# Mutating a minibinder against an ArsR-type helix-turn-helix protein

Target, an HTH arsR-type domain-containing protein from Aquaspirillum sp. LM1: MNHNIVMKMFAALGQDSRLSIYQLVVEAGAAGLSAGKIGEHLTIAQTTLSFHLKELVHSGLLQSRQHGKFVIYTANPAALQTAIAFLSGLGTAPPEK

Starting binder, 88 residues: SEEEFERMLERLFREAENGLSPTRRDLIRPMLEELKNDPELRRRVKRDFSRIAREFFPEINSEEEREIALRGFLVLMRLTRVELRERQ

The two are predicted to dock like this:
């Protein structure tokens, strides 16, 4: 198990803007969102957004794909599975009730 | 150290009271309430996070940077618990 990638996820999600971006893209589902749509929705300048998106992709939390001249971002389902495996090794269980 | 973890946690509690973003409020506040009300969970999280931070974040030398990582740790704990519940 690669603990380094999980640590990158912790660092990425600890910053307010990156957490908001991640949640917005998760809500968009498989269709994803372009950087322009993300910036418009969250009122984030594109230069700042580009930095945050690079961090989220490097952590594995987001994926990107080319769609024409636009880059589309989607949530990476493997990231959450990696986090589940890691936290299960720490003995954390789902909340009951 | 135990004192560093407690300082970071207290700061997070104060931030939660002062109006976290809606997203952080929904993801972080429930975990903070669990830690407040469950001393055994709090000790386990402190031990595991402190070990992880020491072993896997060698470039992180400030309490502020460790606090950011702690926030992310709590967010991921929340997200994994929700995912596991939905799969049942």
């Amino acid at each position: 198990m690669n603990h380094n990638i999980v640590m990158k996820m912790f660092a990425a999600l600890g910053q307010d803007s990156r957490l908001s971006i991640y949640q917005l893209v998760v809500e968009a589902g498989a269709a994803g969102l372009s950087a322009g749509k993300i910036g418009e929705h969250l009122t984030i300048a594109q230069t700042t957004l580009s930095f945050h998106l690079k961090e989220l992709v490097h952590s594995g939390l987001l994926q990107s794909r080319q769609h024409g001249k636009f880059v589309i971002y989607t949530a990476n389902p493997a990231a959450l599975q990696t986090a589940i495996a890691f936290l299960s090794g720490l003995g954390t269980a789902p909340p009951e009730k | 150290s135990e004192e560093e973890f407690e300082r970071m946690l207290e700061r997070l509690f104060r931030e939660a009271e002062n109006g976290l973003s809606p997203t952080r409020r929904d993801l972080i506040r429930p975990m903070l309430e669990e830690l407040k009300n469950d001393p055994e969970l709090r000790r386990r999280v402190k031990r595991d996070f402190s070990r992880i931070a020491r072993e896997f974040f060698p470039e992180i030398n400030s309490e502020e940077e460790r606090e950011i990582a702690l926030r992310g740790f709590l967010v991921l704990m929340r997200l994994t618990r929700v995912e596991l519940r939905e799969r049942q």

The site was a mostly helical, hydrophobic surface including target Met7, Phe10, Leu13, Leu19, Ile84 and Leu87, with Gly14 and Asp16 toward one end. Binder helices 2, 3 and 4 lay against it. Every structure and binding effect here, however plausible, was computed rather than measured.

Each mutant was compared with the parent sequence, meaning the best design up to that point. Mutated positions always belong to the binder.

## Around target Gly14 and Asp16

The first mutant had methionine in place of Arg24, a helix 2 residue salt-bridged to target Asp16. This was predicted to be highly advantageous, and the mutant became the parent sequence. Met24 lay against target Gly14, Gln15 and Leu19, while binder Ser21 met Asp16. Nonpolar packing was probably worth more here than an exposed ion pair.

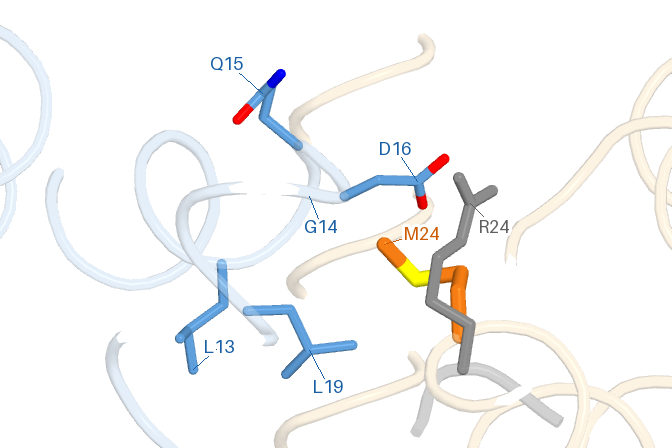
Methionine (new, orange) in place of Arg24 (old, gray), with target Leu13, Gly14, Gln15, Asp16 and Leu19 in blue. Here and below, any dashes link polar atoms that lie close in one sampled model; the discussion ignores those that don't recur across predictions.

Histidine in place of Gly72, which grazed target Phe10, Leu13 and Gly14 from helix 4, was expected to hurt badly. No reliable binding mode emerged. The helix likely passed too close to the target to admit a ring.

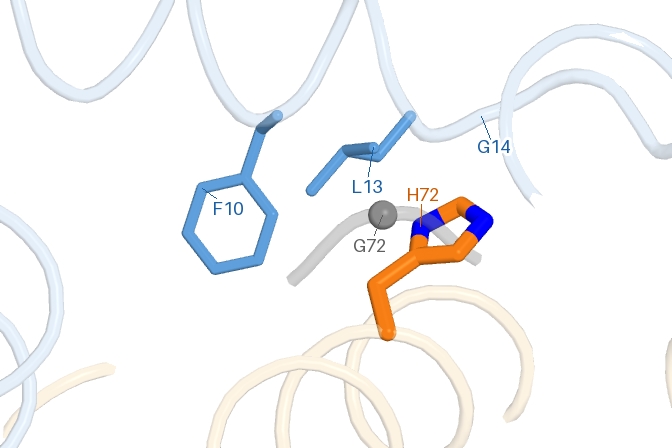
Histidine in place of Gly72, with target Phe10, Leu13 and Gly14.

Next came asparagine in place of Glu55, which had no stable contact, and leucine in place of Arg71, which hydrogen-bonded to the backbone of target Gly14. The pair was predicted to be very damaging, leaving the complex uncertain. Leucine's side chain cannot make that bond, a plausible but untested cause.

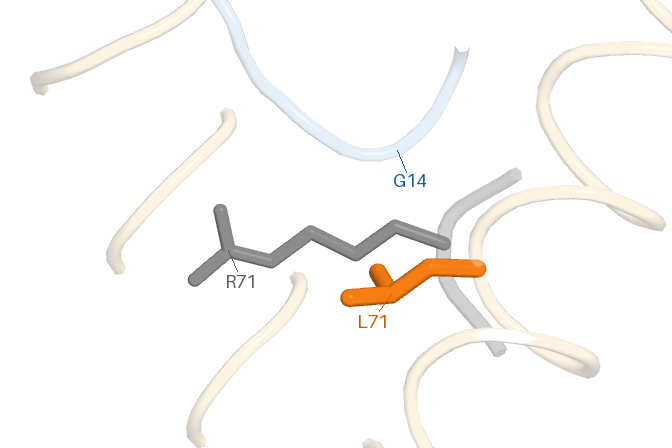
Leucine in place of Arg71, with target Gly14.

## Helix 4 and the edges of the site

One mutant carried glycine in place of Ala69, proline in place of Phe73, methionine in place of Leu76 and aspartate in place of Thr80. Ala69 had skimmed target Phe10 and Ala11, Phe73 and Leu76 had both pressed on Phe10, and Thr80 had met Ala83, Ile84 and Leu87. The set was expected to hurt severely, and gave no dependable complex. Glycine and proline weaken helices, and aspartate suits oily surfaces poorly, so several mutations could have contributed.

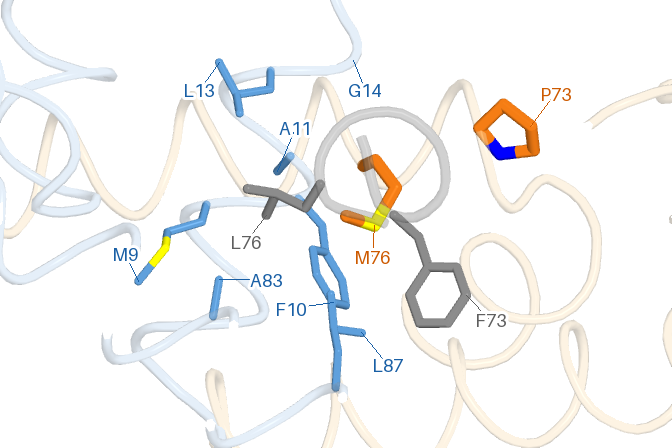
Methionine in place of Leu76 and proline in place of Phe73, overlaid on the parent's pose near target Met9, Phe10, Leu13 and Leu87.

Another combined glutamate in place of Asp48, glutamate in place of Arg51 and histidine in place of Glu83. Asp48 had touched target Leu90, Arg51 nothing consistently, and Glu83 target Leu80 and Ile84. These were predicted to be tolerated, without gain, so the parent sequence stayed. Positions 48 and 83 kept their partners, suggesting some freedom at the edges, although binder Arg87 lost its hydrogen bond to target Gln81.

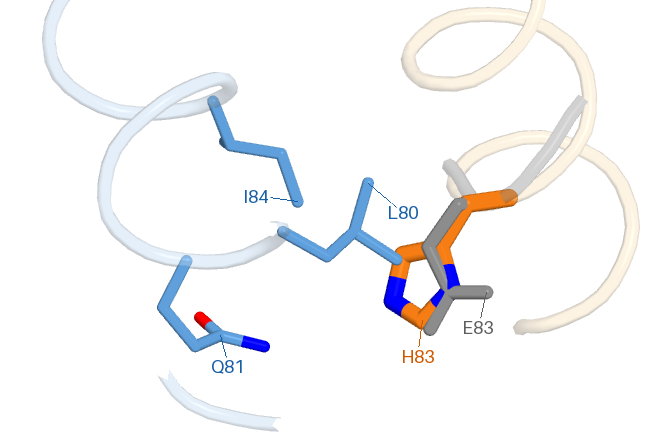
Histidine in place of Glu83, with target Leu80, Gln81 and Ile84.

Tryptophan in place of Leu20, a loop residue just brushing target Asp16, was predicted to be damaging. The ring added no real contact, and binder Ser21, Phe73 and Thr80 each lost one. Its bulk may have nudged the binder's seating.

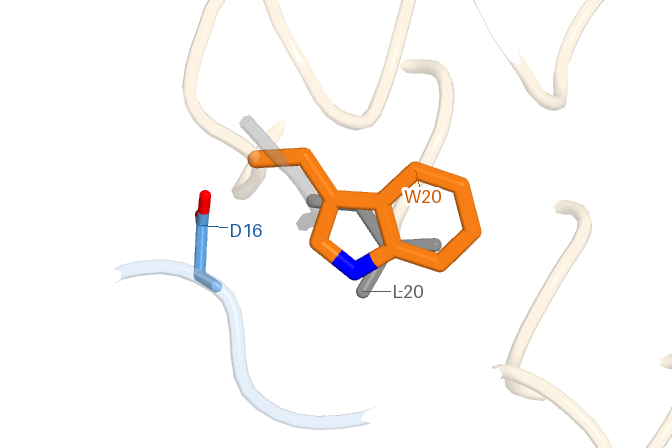
Tryptophan in place of Leu20, with target Asp16.

Tryptophan in place of Leu20 was then paired with proline in place of Glu83, the neighbor of target Leu80 and Ile84. This was expected to hurt as well. The binder shifted and Pro83 held no contact, but tryptophan alone had already been unfavorable, so proline's share was unclear.

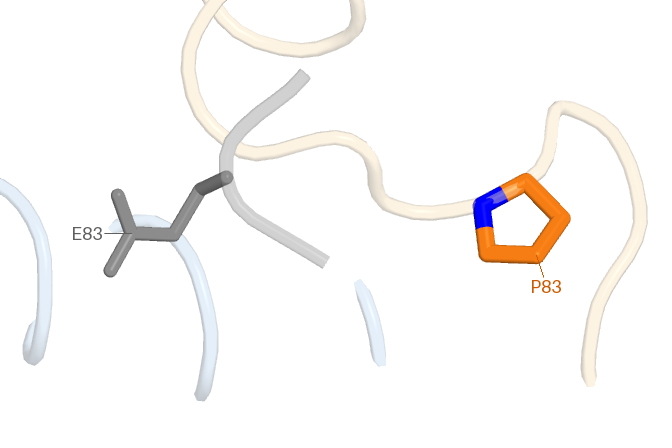
Proline in place of Glu83, with the old binder overlaid on the new pose and no target residue near enough to draw.

## From target His3 to Leu87

The following mutant had tyrosine in place of Phe56, threonine in place of Ile68, arginine in place of Ala69 and valine in place of Thr80. The old residues had met target Met7, Gly14, Phe10 (lightly) and the Ala83/Ile84/Leu87 patch, respectively. Predicted to be advantageous, it became the parent sequence. Tyr56 hydrogen-bonded to target His3, Thr68 stayed on Gly14, Arg69 rested on Phe10 and Ala11, and Val80 presented a methyl instead of a hydroxyl to the same hydrophobic patch. Any of these might have mattered.

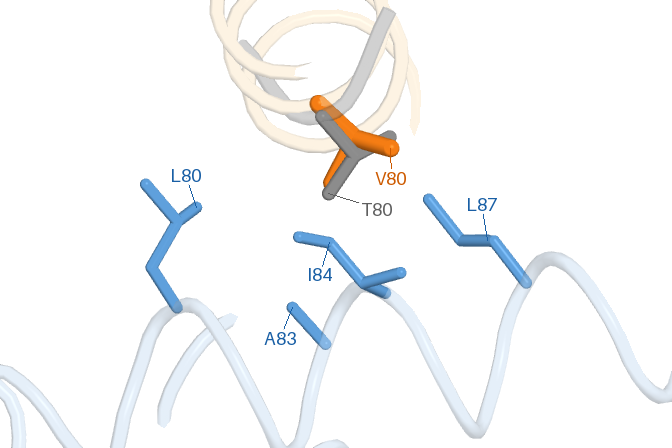
Valine in place of Thr80, with target Leu80, Ala83, Ile84 and Leu87.

Arginine in place of Asp26, which had no lasting contact, came with lysine in place of Met77, which lay on target Leu87. The pair was expected to help and was carried forward. Lys77 still reached Leu87, presumably through its hydrocarbon stem, Arg26 found no steady partner, and binder Leu76 regained target Leu13. These contacts explained little of the gain.

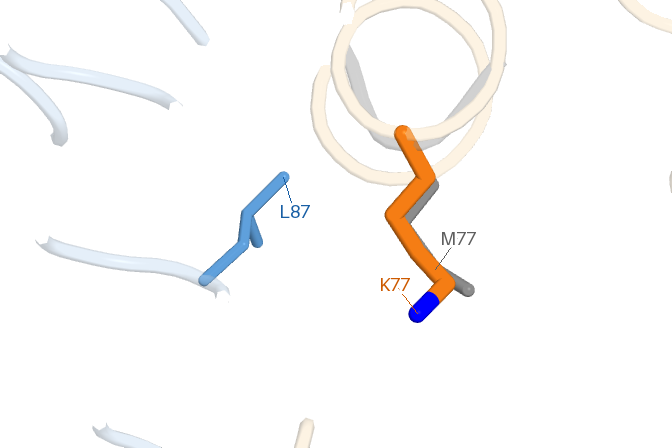
Lysine in place of Met77, with target Leu87.

Methionine in place of Lys77, beside target Leu87, was then combined with glycine in place of Arg78, which had no regular target partner. The prediction was that they would be damaging. Met77 kept the Leu87 contact, so either undoing the lysine or loosening helix 4 with glycine could have been responsible.

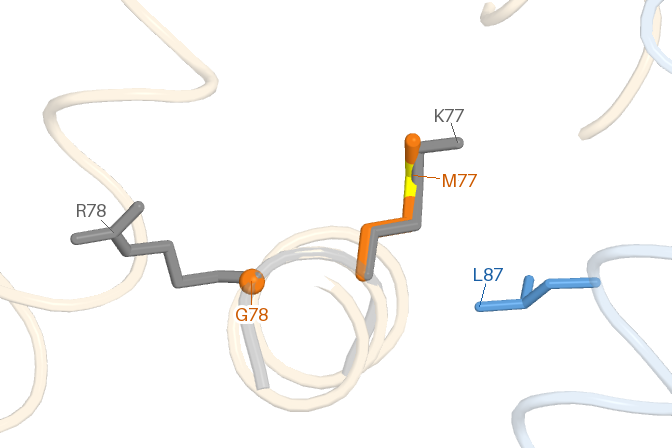
Methionine in place of Lys77 and glycine in place of Arg78, with target Leu87.

## Target Leu13, Leu19 and their surroundings

Isoleucine in place of Leu27 and asparagine in place of Leu76 altered residues touching target Leu19 and Gln23, and Met9, Phe10, Leu13 and Ala83, respectively. Together they were expected to hurt greatly, and the binder could not be placed with confidence. A polar amide amid the hydrophobic center seemed the likelier cause.

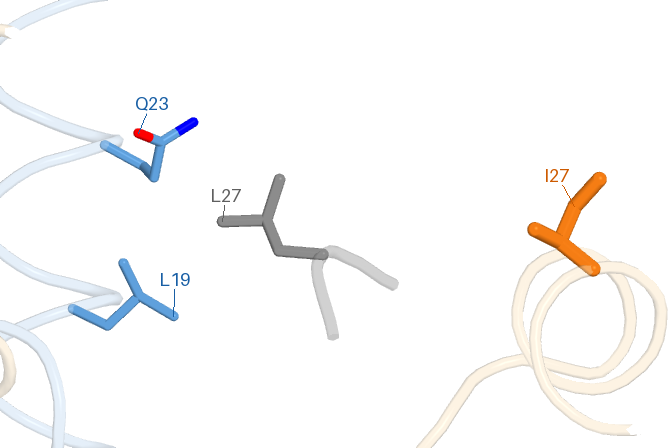
Isoleucine in place of Leu27, overlaid on the parent's pose with target Leu19 and Gln23.

Then came methionine in place of Phe57, threonine in place of Asn61 and isoleucine in place of Val75. Loop residue Phe57 had touched target Met7, Asn61 nothing steadily, and Val75 target Leu13 and Leu19. The trio was predicted to be advantageous and became the parent sequence. Partners at these positions were unchanged, while binder Tyr56 traded its His3 hydrogen bond for contact with target Phe86. Isoleucine's extra carbon may have filled the space between the leucines better.

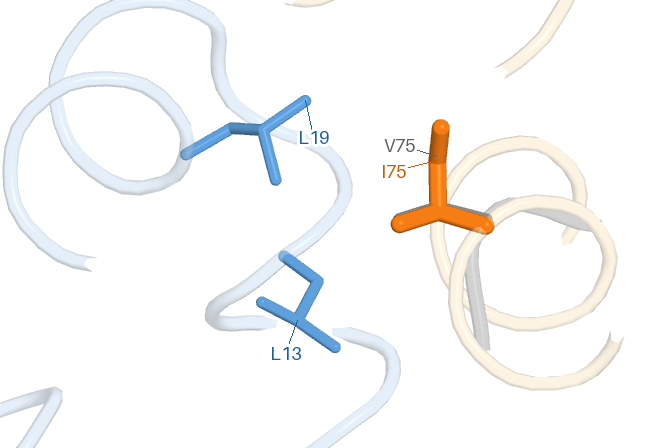
Isoleucine in place of Val75, with target Leu13 and Leu19.

The next mutant had glutamate in place of Arg26, valine in place of Glu55 and glutamine in place of Arg69. Arg26 had grazed target Gln23, Glu55 had been free, and Arg69 had leaned on target Phe10. The combination was expected to hurt. Gln69 touched Ala11 instead, and the other two made no stable contact. Losing the long side chain over Phe10 was one possible reason.

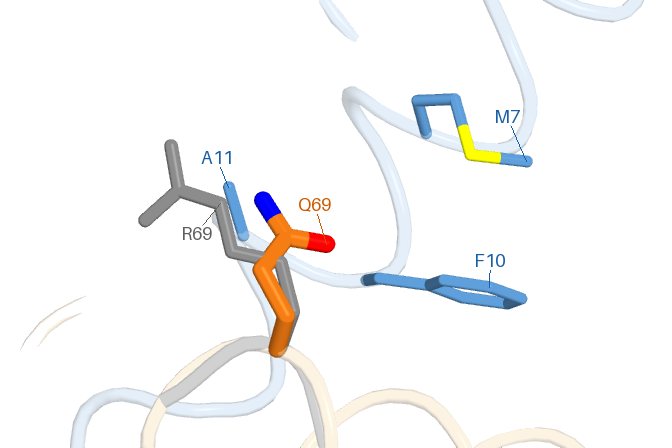
Glutamine in place of Arg69, with target Met7, Phe10 and Ala11.

Arginine in place of Glu55, still without a target partner, was predicted to be tolerated but no improvement, and was not kept. Arg55 only skimmed target Pro94, and binder Arg51 lost a hydrogen bond to the backbone of target Leu90. Charge at this peripheral position apparently mattered little.

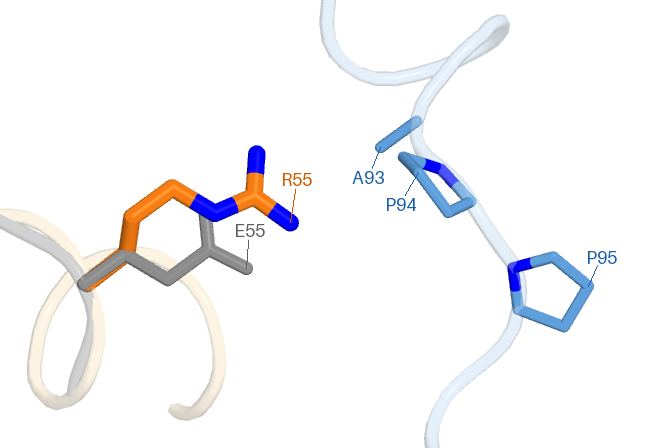
Arginine in place of Glu55, with target Ala93, Pro94 and Pro95.

Leucine in place of Arg26, near target Gln23, accompanied proline in place of Leu79, which rested on target Tyr22. This mutant was predicted to be severely damaging and had no trustworthy docked structure. Proline probably distorted helix 4, though it was not tested alone.

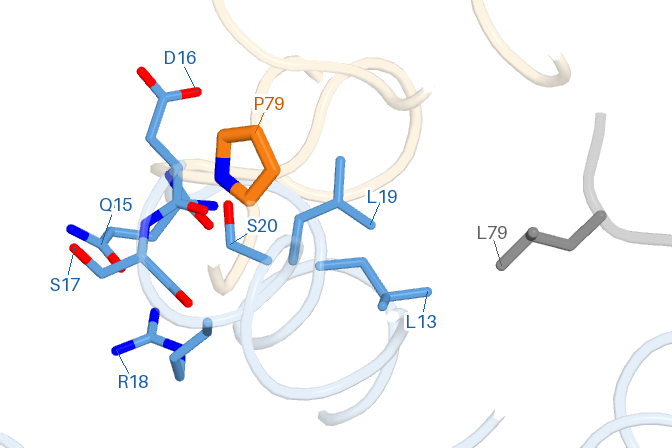
Proline in place of Leu79, overlaid on the parent's pose near target Leu13, Asp16, Arg18 and Leu19.

## Target Phe10, Ile84 and Asp16

Tryptophan in place of Arg69, methionine in place of Val80 and methionine in place of Leu84 changed the residues on target Phe10, the Ala83/Ile84/Leu87 patch and Ile84, respectively. They were expected to hurt badly. Trp69 met Met7 and Ala11 rather than Phe10, Met80 lost Ala83, and Met84 held no contact. The new shapes may have kept helix 4 from lying flush.

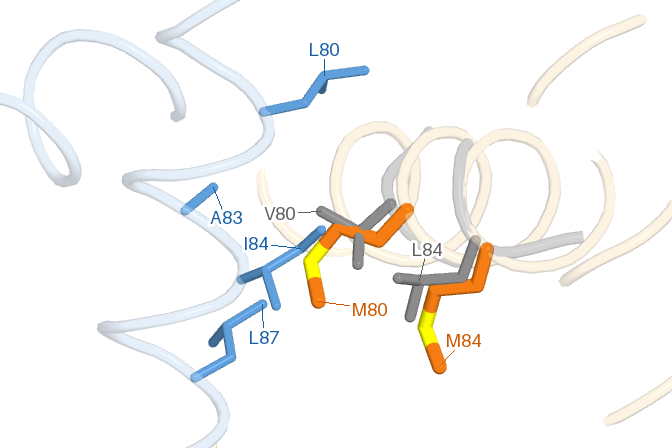
Methionines in place of Val80 and Leu84, with target Leu80, Ala83, Ile84 and Leu87.

On its own, proline in place of Arg69, the residue over target Phe10, was predicted to be highly damaging. No convincing complex formed. Proline lacks both arginine's reach and the backbone NH that a helix uses, and either could have counted.

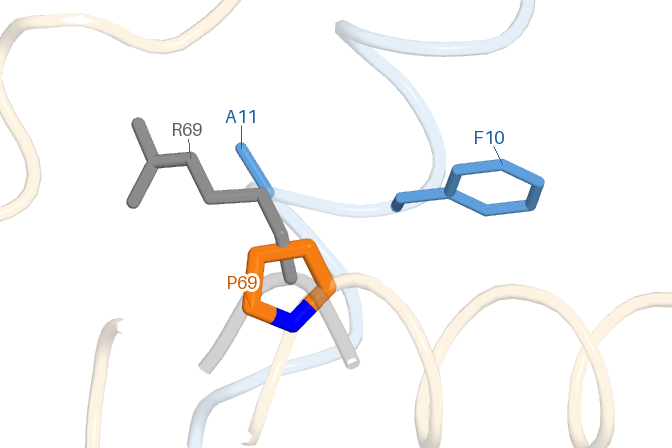
Proline in place of Arg69, with target Phe10 and Ala11.

Aspartate in place of Glu2, a helix 1 residue with no steady target contact, came with phenylalanine in place of Leu20, which brushed target Asp16. The pair was expected to help and was kept. Phe20 still only grazed Asp16, while binder Arg87 gained a hydrogen bond to target Gln81. The contacts did not explain why this fared better than tryptophan at position 20 had in an earlier parent sequence.

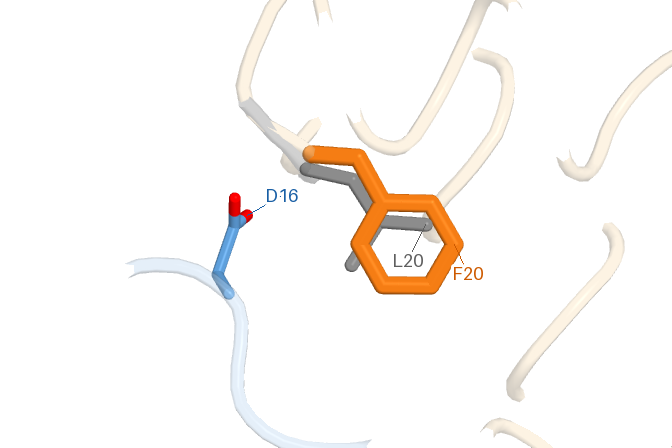
Phenylalanine in place of Leu20, with target Asp16.

## What the target wants

That last mutant was the best overall, with a confidently modelled interface and predicted binding far better than at the start.

Final binder: SDEEFERMLERLFREAENGFSPTMRRLIRPMLEELKNDPELRRRVKRDFSRIAREYMPEITSEEERETRLRGFLILKRLVRVELRERQ

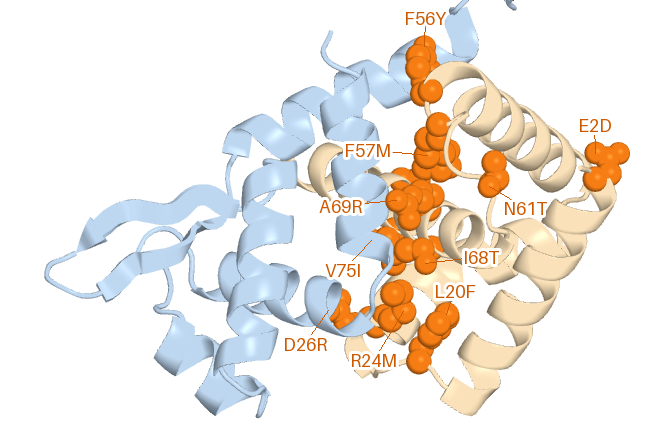
The final complex, with the target pale blue, the binder pale orange and side chains differing from the start as orange spheres.

The predictions favored an unbroken helix 4 with a hydrophobic face: Phe73 and Leu76 on target Phe10, Ile75 on Leu13 and Leu19, and compact Val80 on Ala83, Ile84 and Leu87. Nonpolar Met24 and Leu27 covered target Leu19, while Ile52, Tyr56 and Met57 covered Met7. Methionine at 24 was the only gain traced to one mutation.

Around that core, the models favored tiny Gly72, long Arg69 over target Phe10, and Arg71 bonded to the backbone of target Gly14. They disfavored histidine at 72, tryptophan at 20 and proline at 69, along with combinations that put other prolines in helix 4 or asparagine at 76 or aspartate at 80.